The target is the luciferin-binding protein-like protein of Lingula unguis, or possibly one domain of it: MDYPPLTGSEIWKRKIRTAFKGLDANDDGYITEEDFIIAAQRAAQYLGLTDEETEPMLNIRREVWKGMSSNSQTTKISEEEHIKITMSIFNESKFRLETYPRIVLTGFDVMDIDGDGRISKREFAAFFYGMNVPAEYSKDVFDVLDENKDGFISFEEYAQGHVEFWFGEDPNSKYNEFLGPLVQ

The starting design is a 71-residue minibinder: SALEGELFLIALEVRRFARDHGFEDDPEYRRQRDEFERHYRRGEYASDEELRRRIENFKRVLRRFEEEARR

This is the structural model for those sequences.
């Protein structure tokens, strides 16, 4: 089953607003390329990553920003613009089949510092720190993702939660708080 | 590639269905899951023909699971 095209349901918009709030570090109602970069750098700093280890995530974030700001020479994006642009990009076949899987894989690999194929609680908390979300919320999300309760998140567990959050429109999904409590 | 993205999405769809309906221990599903893991986790090369075969294998498994779940 393919995920159907996003319709912009209320639950999906709340998830996108939650992501926007995490990126809008200065709370001015806009996000910029710098916000995308800073979020990745904060997570990398928390984990003690080198610049070389961080670069794959930065490159993907630059690509995403370029896609969001293309042709308009936009230097900042409002929350309403972010919702519309995200829905448009996430409904593109090229994004779904080429860019998005790289985002998921790169994000997992960056968090999997010791390369053992799984994400620890500390590694997952760094993701929340980078998104400017209190790290204590990561405990509940971690427990949802850790299906076999072995204290780690596998790639498949991470990927499943990630795709359900970004492409799902089910108000009852257990993954709706993948980025912490939903804003209004 | 588009084929890798298609494999990614169908594999996760089948994984969700298997979990929700109790098919996690199915031998064919486990073989396909293990191939998926090697490809995405270890960077194992796969030609376009191989990717198409794996996509069809996941689709076949899903059709079988859907049929069994209706019984």
């Amino acid at each position: 089953m393919d995920y159907p095209p996003l319709t912009g349901s209320e639950i999906w918009k709340r998830k996108i607003r939650t992501a926007f709030k995490g990126l809008d570090a200065n709370d001015d109602g806009y996000i910029t390329e710098e916000d995308f970069i800073i979020a990745a750098q904060r997570a990398a700093q928390y984990l003690g990553l080198t610049d070389e280890e961080t670069e794959p995530m930065l490159n993907i974030r630059r690509e995403v920003w370029k896609g969001m700001s293309s042709n308009s020479q936009t230097t900042k994006i409002s929350e309403e613009e972010h919702i519309k642009i995200t829905m448009s990009i996430f409904n593109e076949s090229k994004f779904r089949l080429e860019t998005y899987p790289r985002i998921v894989l790169t994000g997992f690999d960056v968090m999997d510092i010791d390369g053992d194929g799984r994400i620890s609680k500390r590694e997952f908390a760094a993701f929340f720190y980078g998104m400017n979300v209190p790290a204590e919320y990561s405990k509940d999300v971690f427990d949802v993702l850790d299906e076999n309760k072995d204290g780690f998140i596998s790639f498949e567990e991470y990927a499943q939660g990630h795709v359900e959050f970004w492409f799902g429109e089910d108000p009852n999904s257990k993954y709706n708080e993948f980025l912490g409590p939903l804003v209004q | 590639s588009a084929l890798e993205g298609e494999l990614f999405l169908i594999a996760l769809e089948v994984r969700r269905f298997a979990r929700d309906h109790g098919f996690e221990d199915d031998p064919e599903y486990r073989r396909q899951r293990d191939e998926f893991e090697r490809h995405y986790r270890r960077g194992e090369y796969a030609s376009d023909e191989e990717l198409r075969r794996r996509i069809e294998n996941f689709k076949r498994v899903l059709r079988r699971f859907e049929e069994e779940a209706r019984r």

The site is mostly helical, with a hydrophobic patch (Y100, P101, V104, F155, A159, V163) and several acidic residues (D109, E147, E164). The binder starts with F8 and L12 of its first helix on the patch, arginines paired with the acids, and further contacts from its second helix. All structures and outcomes here are computed predictions, not measurements.

Each step makes one or two replacements in the baseline, the best binder design so far.

Q: Do A to P at position 2 and G to L at position 5 together favour binding or disfavour it?

A: They are predicted to disfavour it strongly, and the baseline stays. Binder A2 only grazes the target, while G5 forms a backbone-to-backbone hydrogen bond with target L97. Leucine may be too bulky for so close an approach, but the variant cannot be placed reliably, and neither replacement is isolated.

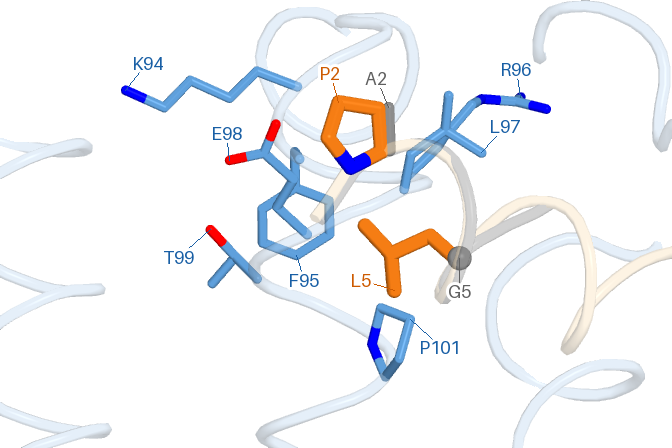
A to P at position 2 and G to L at position 5, overlaid on the baseline pose near target L97, E98 and P101, with old side chains gray, new ones orange and target residues blue. These views use one predicted model apiece and draw its polar contacts as dashes; the discussion ignores those that don't recur across predictions.

Q: Is R to M at position 19 worth pursuing for binding?

A: Yes, it is predicted to bind better and becomes the baseline. Binder R19 forms a salt bridge with target E147 and a hydrogen bond with Y175, but sits near the positive K174. Methionine merely brushes E147. Elsewhere, binder L12 gains a backbone hydrogen bond to target Q160, and binder R16 loses its hydrogen bond to target Y3. Relief of charge repulsion may outweigh the lost polar contacts.

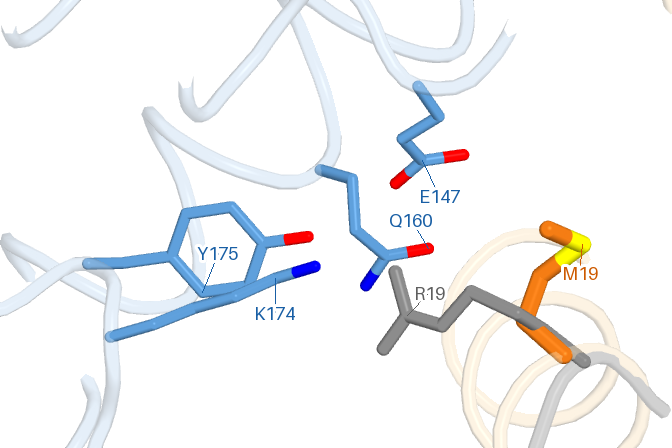
R to M at position 19, beside target E147, K174 and Y175.

Q: Is this binder improved by S to P at position 47?

A: It appears not; predicted binding hardly changes, so serine stays. Proline can stiffen a loop like this one, but neither residue keeps contact with the target.

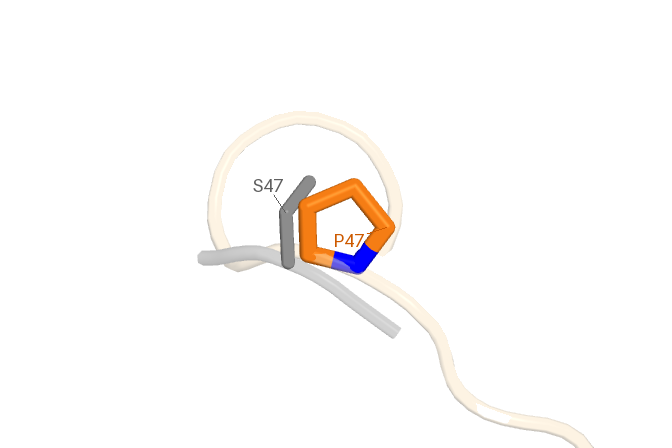
S to P at position 47, with no target residue close enough to draw.

Q: Do L to F at position 9 and Q to L at position 32 make the binder stick better?

A: Yes, modelled binding improves, and both are carried forward. In the first helix, binder L9 rests against target D2, whereas phenylalanine reaches R96, Y100 and V163. Binder F8 also gains contact with target V163. Position 32, in the second helix, stays off the target. The ring's fit against the hydrophobic patch is a plausible cause, though the credit belongs to the pair.

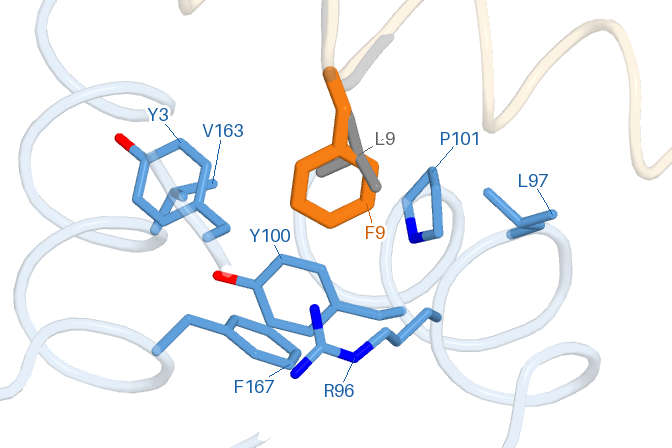
L to F at position 9, among target R96, Y100, V163 and F167.

Q: How does a variant with G to I at position 5 and L to H at position 12 fare against the baseline?

A: It fares far worse in the prediction and is dropped. In the baseline, binder G5 hydrogen-bonds to target L97, and binder L12 lies against target A159, Q160 and V163. The variant has no dependable placement. Crowding at position 5, a polar ring on a largely nonpolar surface at position 12, or both could be responsible.

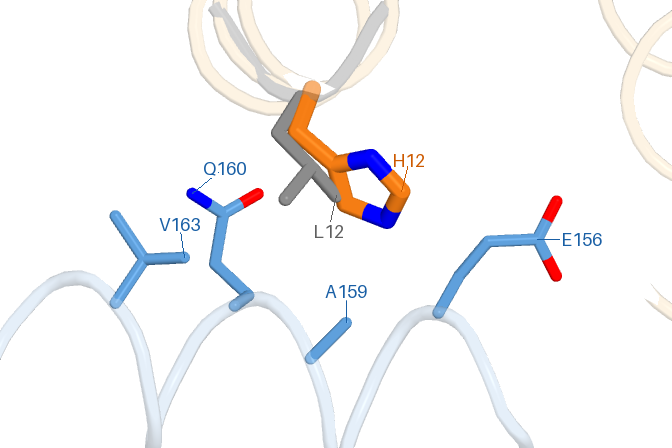
L to H at position 12, overlaid on the baseline pose near target A159, Q160 and V163.

Q: Does E to A at position 13 favour binding or disfavour it?

A: It favours predicted binding and joins the baseline. Binder E13, in the first helix, holds a negative charge beside target D2. Alanine nestles against D2 and Y3 without that repulsion, which probably explains the gain. Binder R16 also picks up target Y175, and binder Y40 trades target F155 for L105.

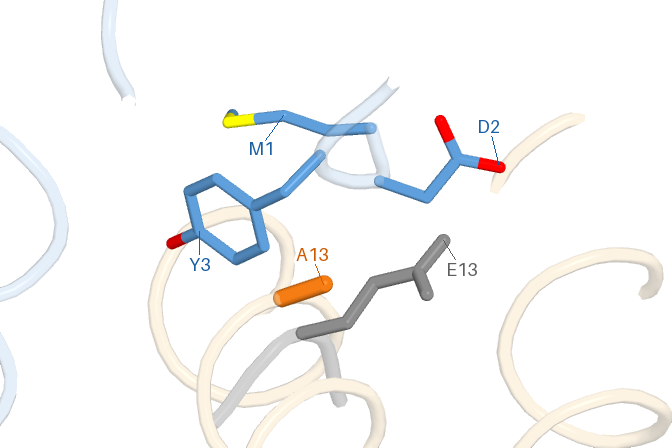
E to A at position 13, beside target M1, D2 and Y3.

Q: Is the variant with R to V at position 15 and Y to A at position 40 worth pursuing?

A: No, it is expected to bind far worse, and the baseline holds. Binder R15 makes a salt bridge to target E147, touches E156 and hydrogen-bonds to Q160. Binder Y40, in the second helix, leans on target L105. Valine cannot supply those polar bonds and alanine has little reach, but the variant's position is too uncertain to show which matters.

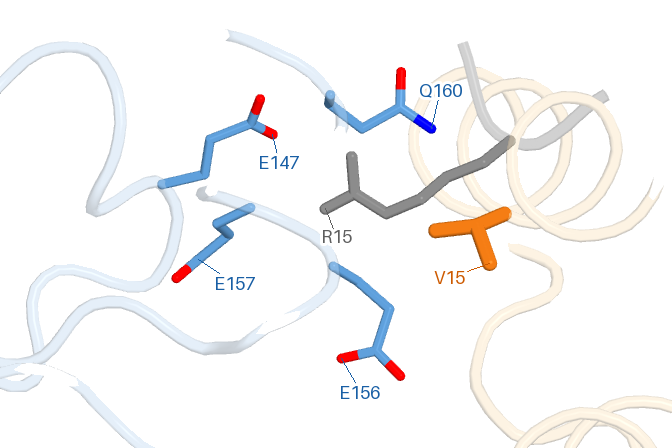
R to V at position 15, near target E147, E156 and Q160.

Q: Is this binder improved by E to F at position 6 with L to V at position 12?

A: It appears not; computed binding worsens sharply, and neither is kept. Binder position 6 touches target L97 either way, while valine at 12 loses target A159 and the backbone hydrogen bond to Q160. Binder R16 gains such a bond, but binder A2, R16 and Y40 part from target L97, Y175 and L105, respectively. The pair seems to loosen packing across the interface.

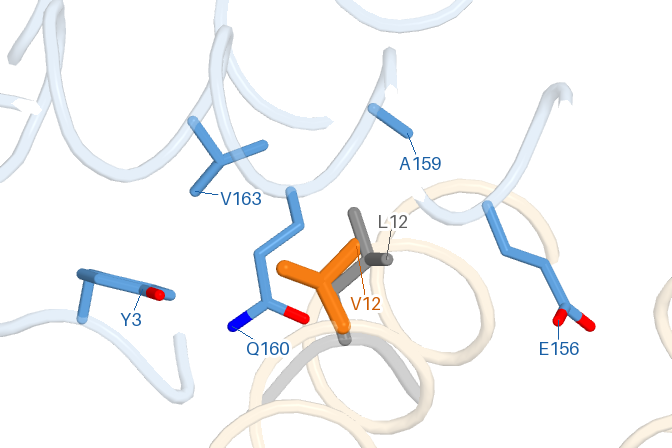
L to V at position 12 in the double replacement, near target A159, Q160 and V163.

Q: Does L to V at position 12 alone make the binder stick better?

A: No, predicted binding is worse, so leucine stays. Valine again loses target A159 and the bond to Q160. New contacts, including its own with target Y3 and a salt bridge from binder R16 to target D170, do not compensate. Leucine's extra length probably fills this spot better. The drop is smaller than in the previous step, suggesting that phenylalanine at 6 adds harm there.

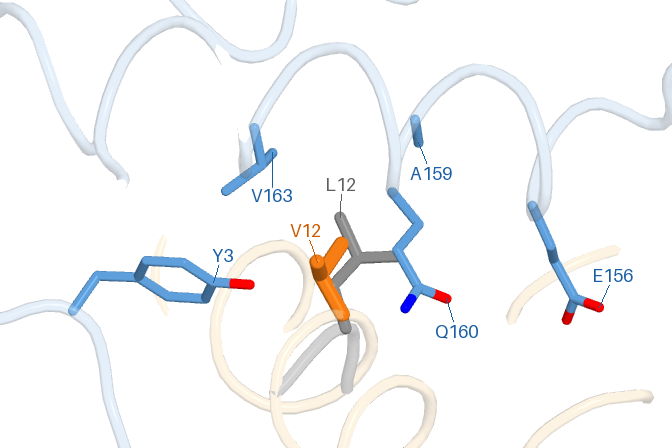
L to V at position 12, near target Y3, A159, Q160 and V163.

Q: How does F to V at position 9 fare compared with the baseline?

A: It is predicted to fare far worse and is discarded. Binder F9 spans target Y3, R96, Y100, V163 and F167, while valine reaches only M1 and Y3. Binder A2 and E6 also lose target L97, and binder F8 loses target V163. A large ring appears to anchor this end of the helix.

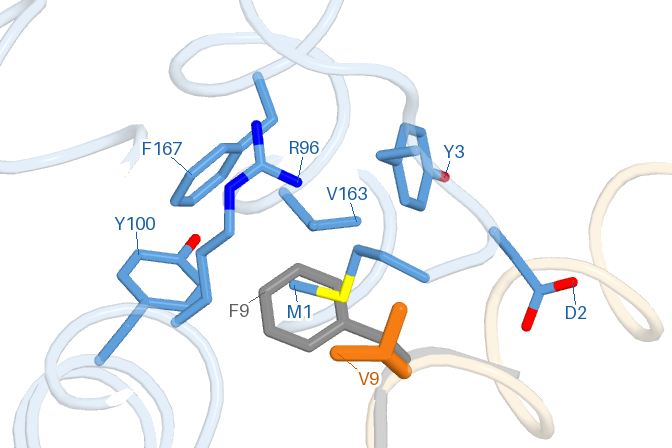
F to V at position 9, among target Y3, R96, Y100, V163 and F167.

Q: Does E to K at position 66 favour binding or disfavour it?

A: Neither, the prediction suggests, and glutamate remains. This third-helix position has no lasting target contact with either charge, which may be why the reversal matters so little.

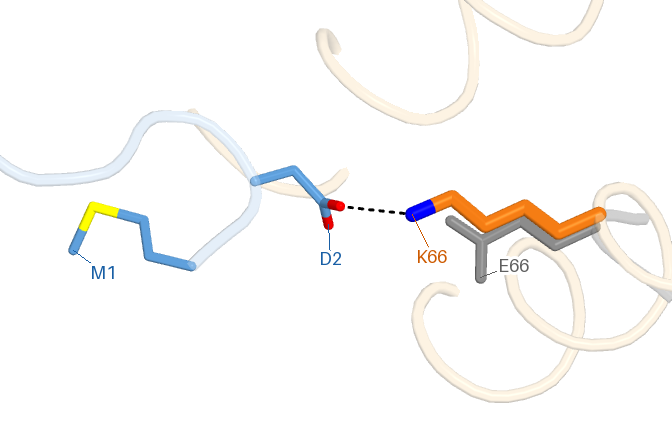
E to K at position 66, with target M1 and D2.

Q: Is G to A at position 5 worth pursuing for binding?

A: No, modelled binding is far worse, and glycine stays. Binder G5 now lightly touches target L97 and P101. Alanine presses against L97, and binder E6 and F8 lose target L97 and V163, respectively, although binder Y40 regains target F155. Even a methyl group seems to prop the helix away, consistent with the poor results of variants carrying leucine or isoleucine here.

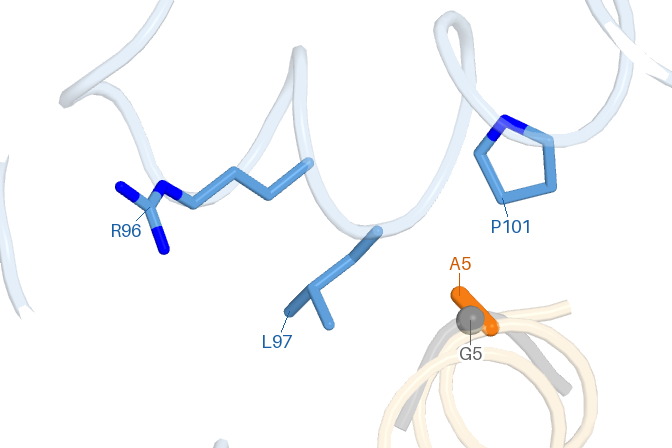
G to A at position 5, beside target R96, L97 and P101.

Q: Is this binder improved by F to I at position 17?

A: It appears not; computed binding is about the same, and the baseline stands. Although in the first helix, neither side chain engages the target. Binder R16 loses target Y175 at no evident cost.

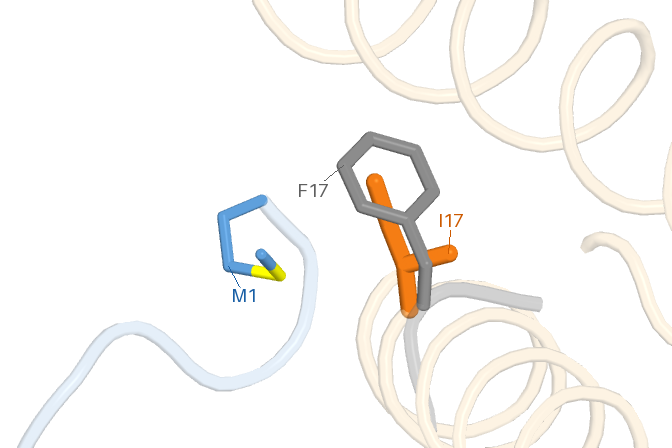
F to I at position 17, with target M1.

Q: Does F to L at position 17 make the binder stick better?

A: No, predicted binding stays roughly where it is, and phenylalanine is retained. Leucine also makes no sustained target contact, so the aromatic ring seems dispensable here.

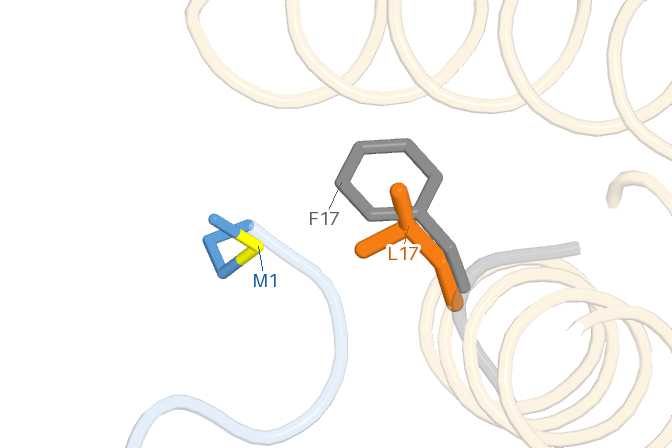
F to L at position 17, with target M1.

Q: How does R to A at position 15 fare against the baseline?

A: Its predicted binding is far worse, so arginine stays. Alanine gives up the salt bridge to target E147, the contact with E156 and the hydrogen bond to Q160. The binder shifts, and its F9 loses target Y3, R96 and F167. Arginine therefore seems to hold the helix in register, and its loss could also explain the result with valine here.

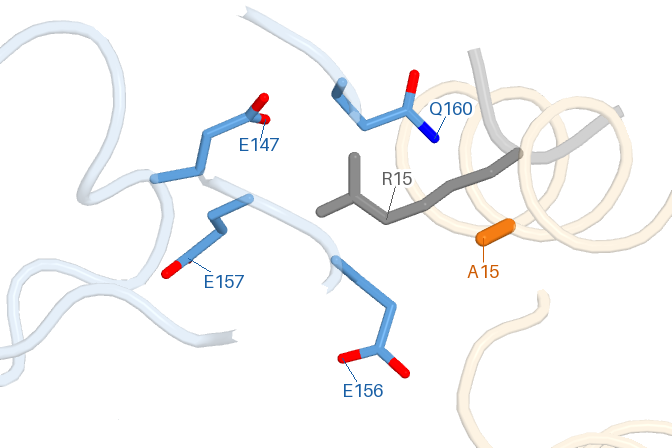
R to A at position 15, near target E147, E156 and Q160.

Q: Does M to I at position 19 favour binding or disfavour it?

A: Neither, by the prediction, and methionine is kept. Binder M19 now rests on target E147, which isoleucine only skims. This fits the idea that avoiding a positive charge here matters more than close packing.

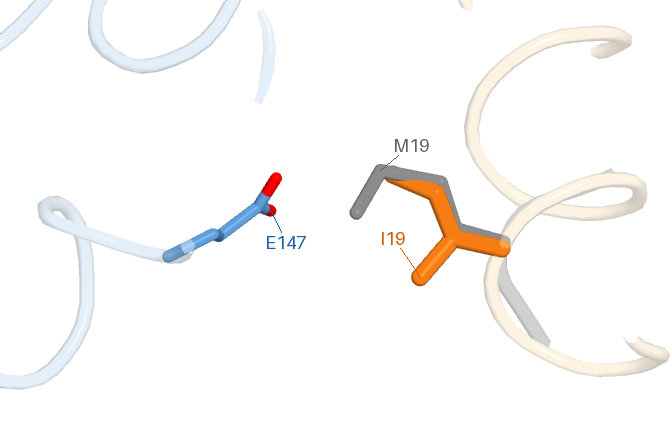
M to I at position 19, beside target E147.

Q: Is A to I at position 46 worth pursuing?

A: Not for binding, which is predicted to be about unchanged, so alanine stays. Neither residue at this loop position holds on to the target. Binder Y40 regains target F155 without apparent benefit.

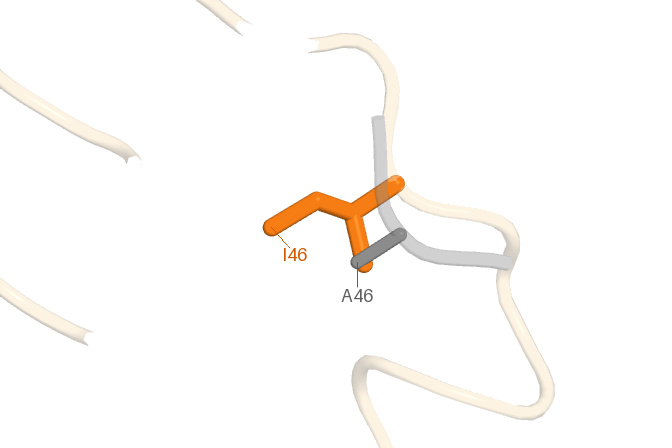
A to I at position 46, with no target residue close enough to draw.

The best design combines L to F at position 9, E to A at position 13, R to M at position 19 and Q to L at position 32. It is predicted to bind far better than the start, with a confidently modelled interface.

Its sequence is: SALEGELFFIALAVRRFAMDHGFEDDPEYRRLRDEFERHYRRGEYASDEELRRRIENFKRVLRRFEEEARR

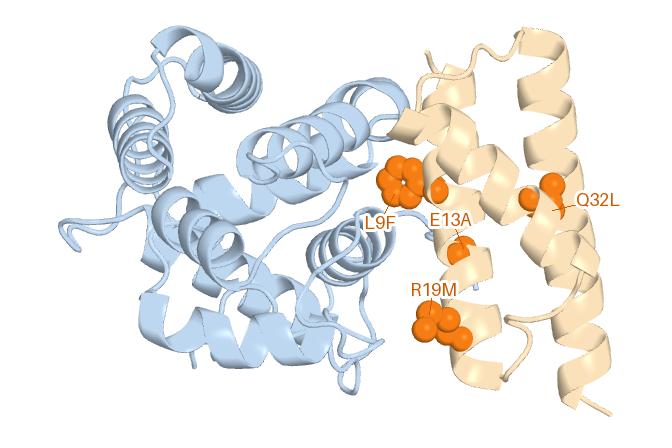
The final complex, with the target pale blue, the binder pale orange and side chains that differ from the start as orange spheres.

Against this target, the predictions favour a binder whose first helix lies close to the hydrophobic patch, with glycine at 5, a large aromatic ring at 9 and leucine at 12. They also favour arginine at 15, pairing with target E147 and Q160. Uncharged side chains are preferred at binder 13, beside target D2, and at binder 19, near target K174. Binder F8 packs broadly on the patch, F36 and R41 meet target F155, and binder R16 and R41 form salt bridges with target E164 and D109, though no step tests these residues.

The replacements tried at binder 17, 46, 47 and 66 make little predicted difference. The predictions disfavour adding a side chain at 5, shrinking those at 9, 12 or 15, and facing the target with a like charge at 13 or 19.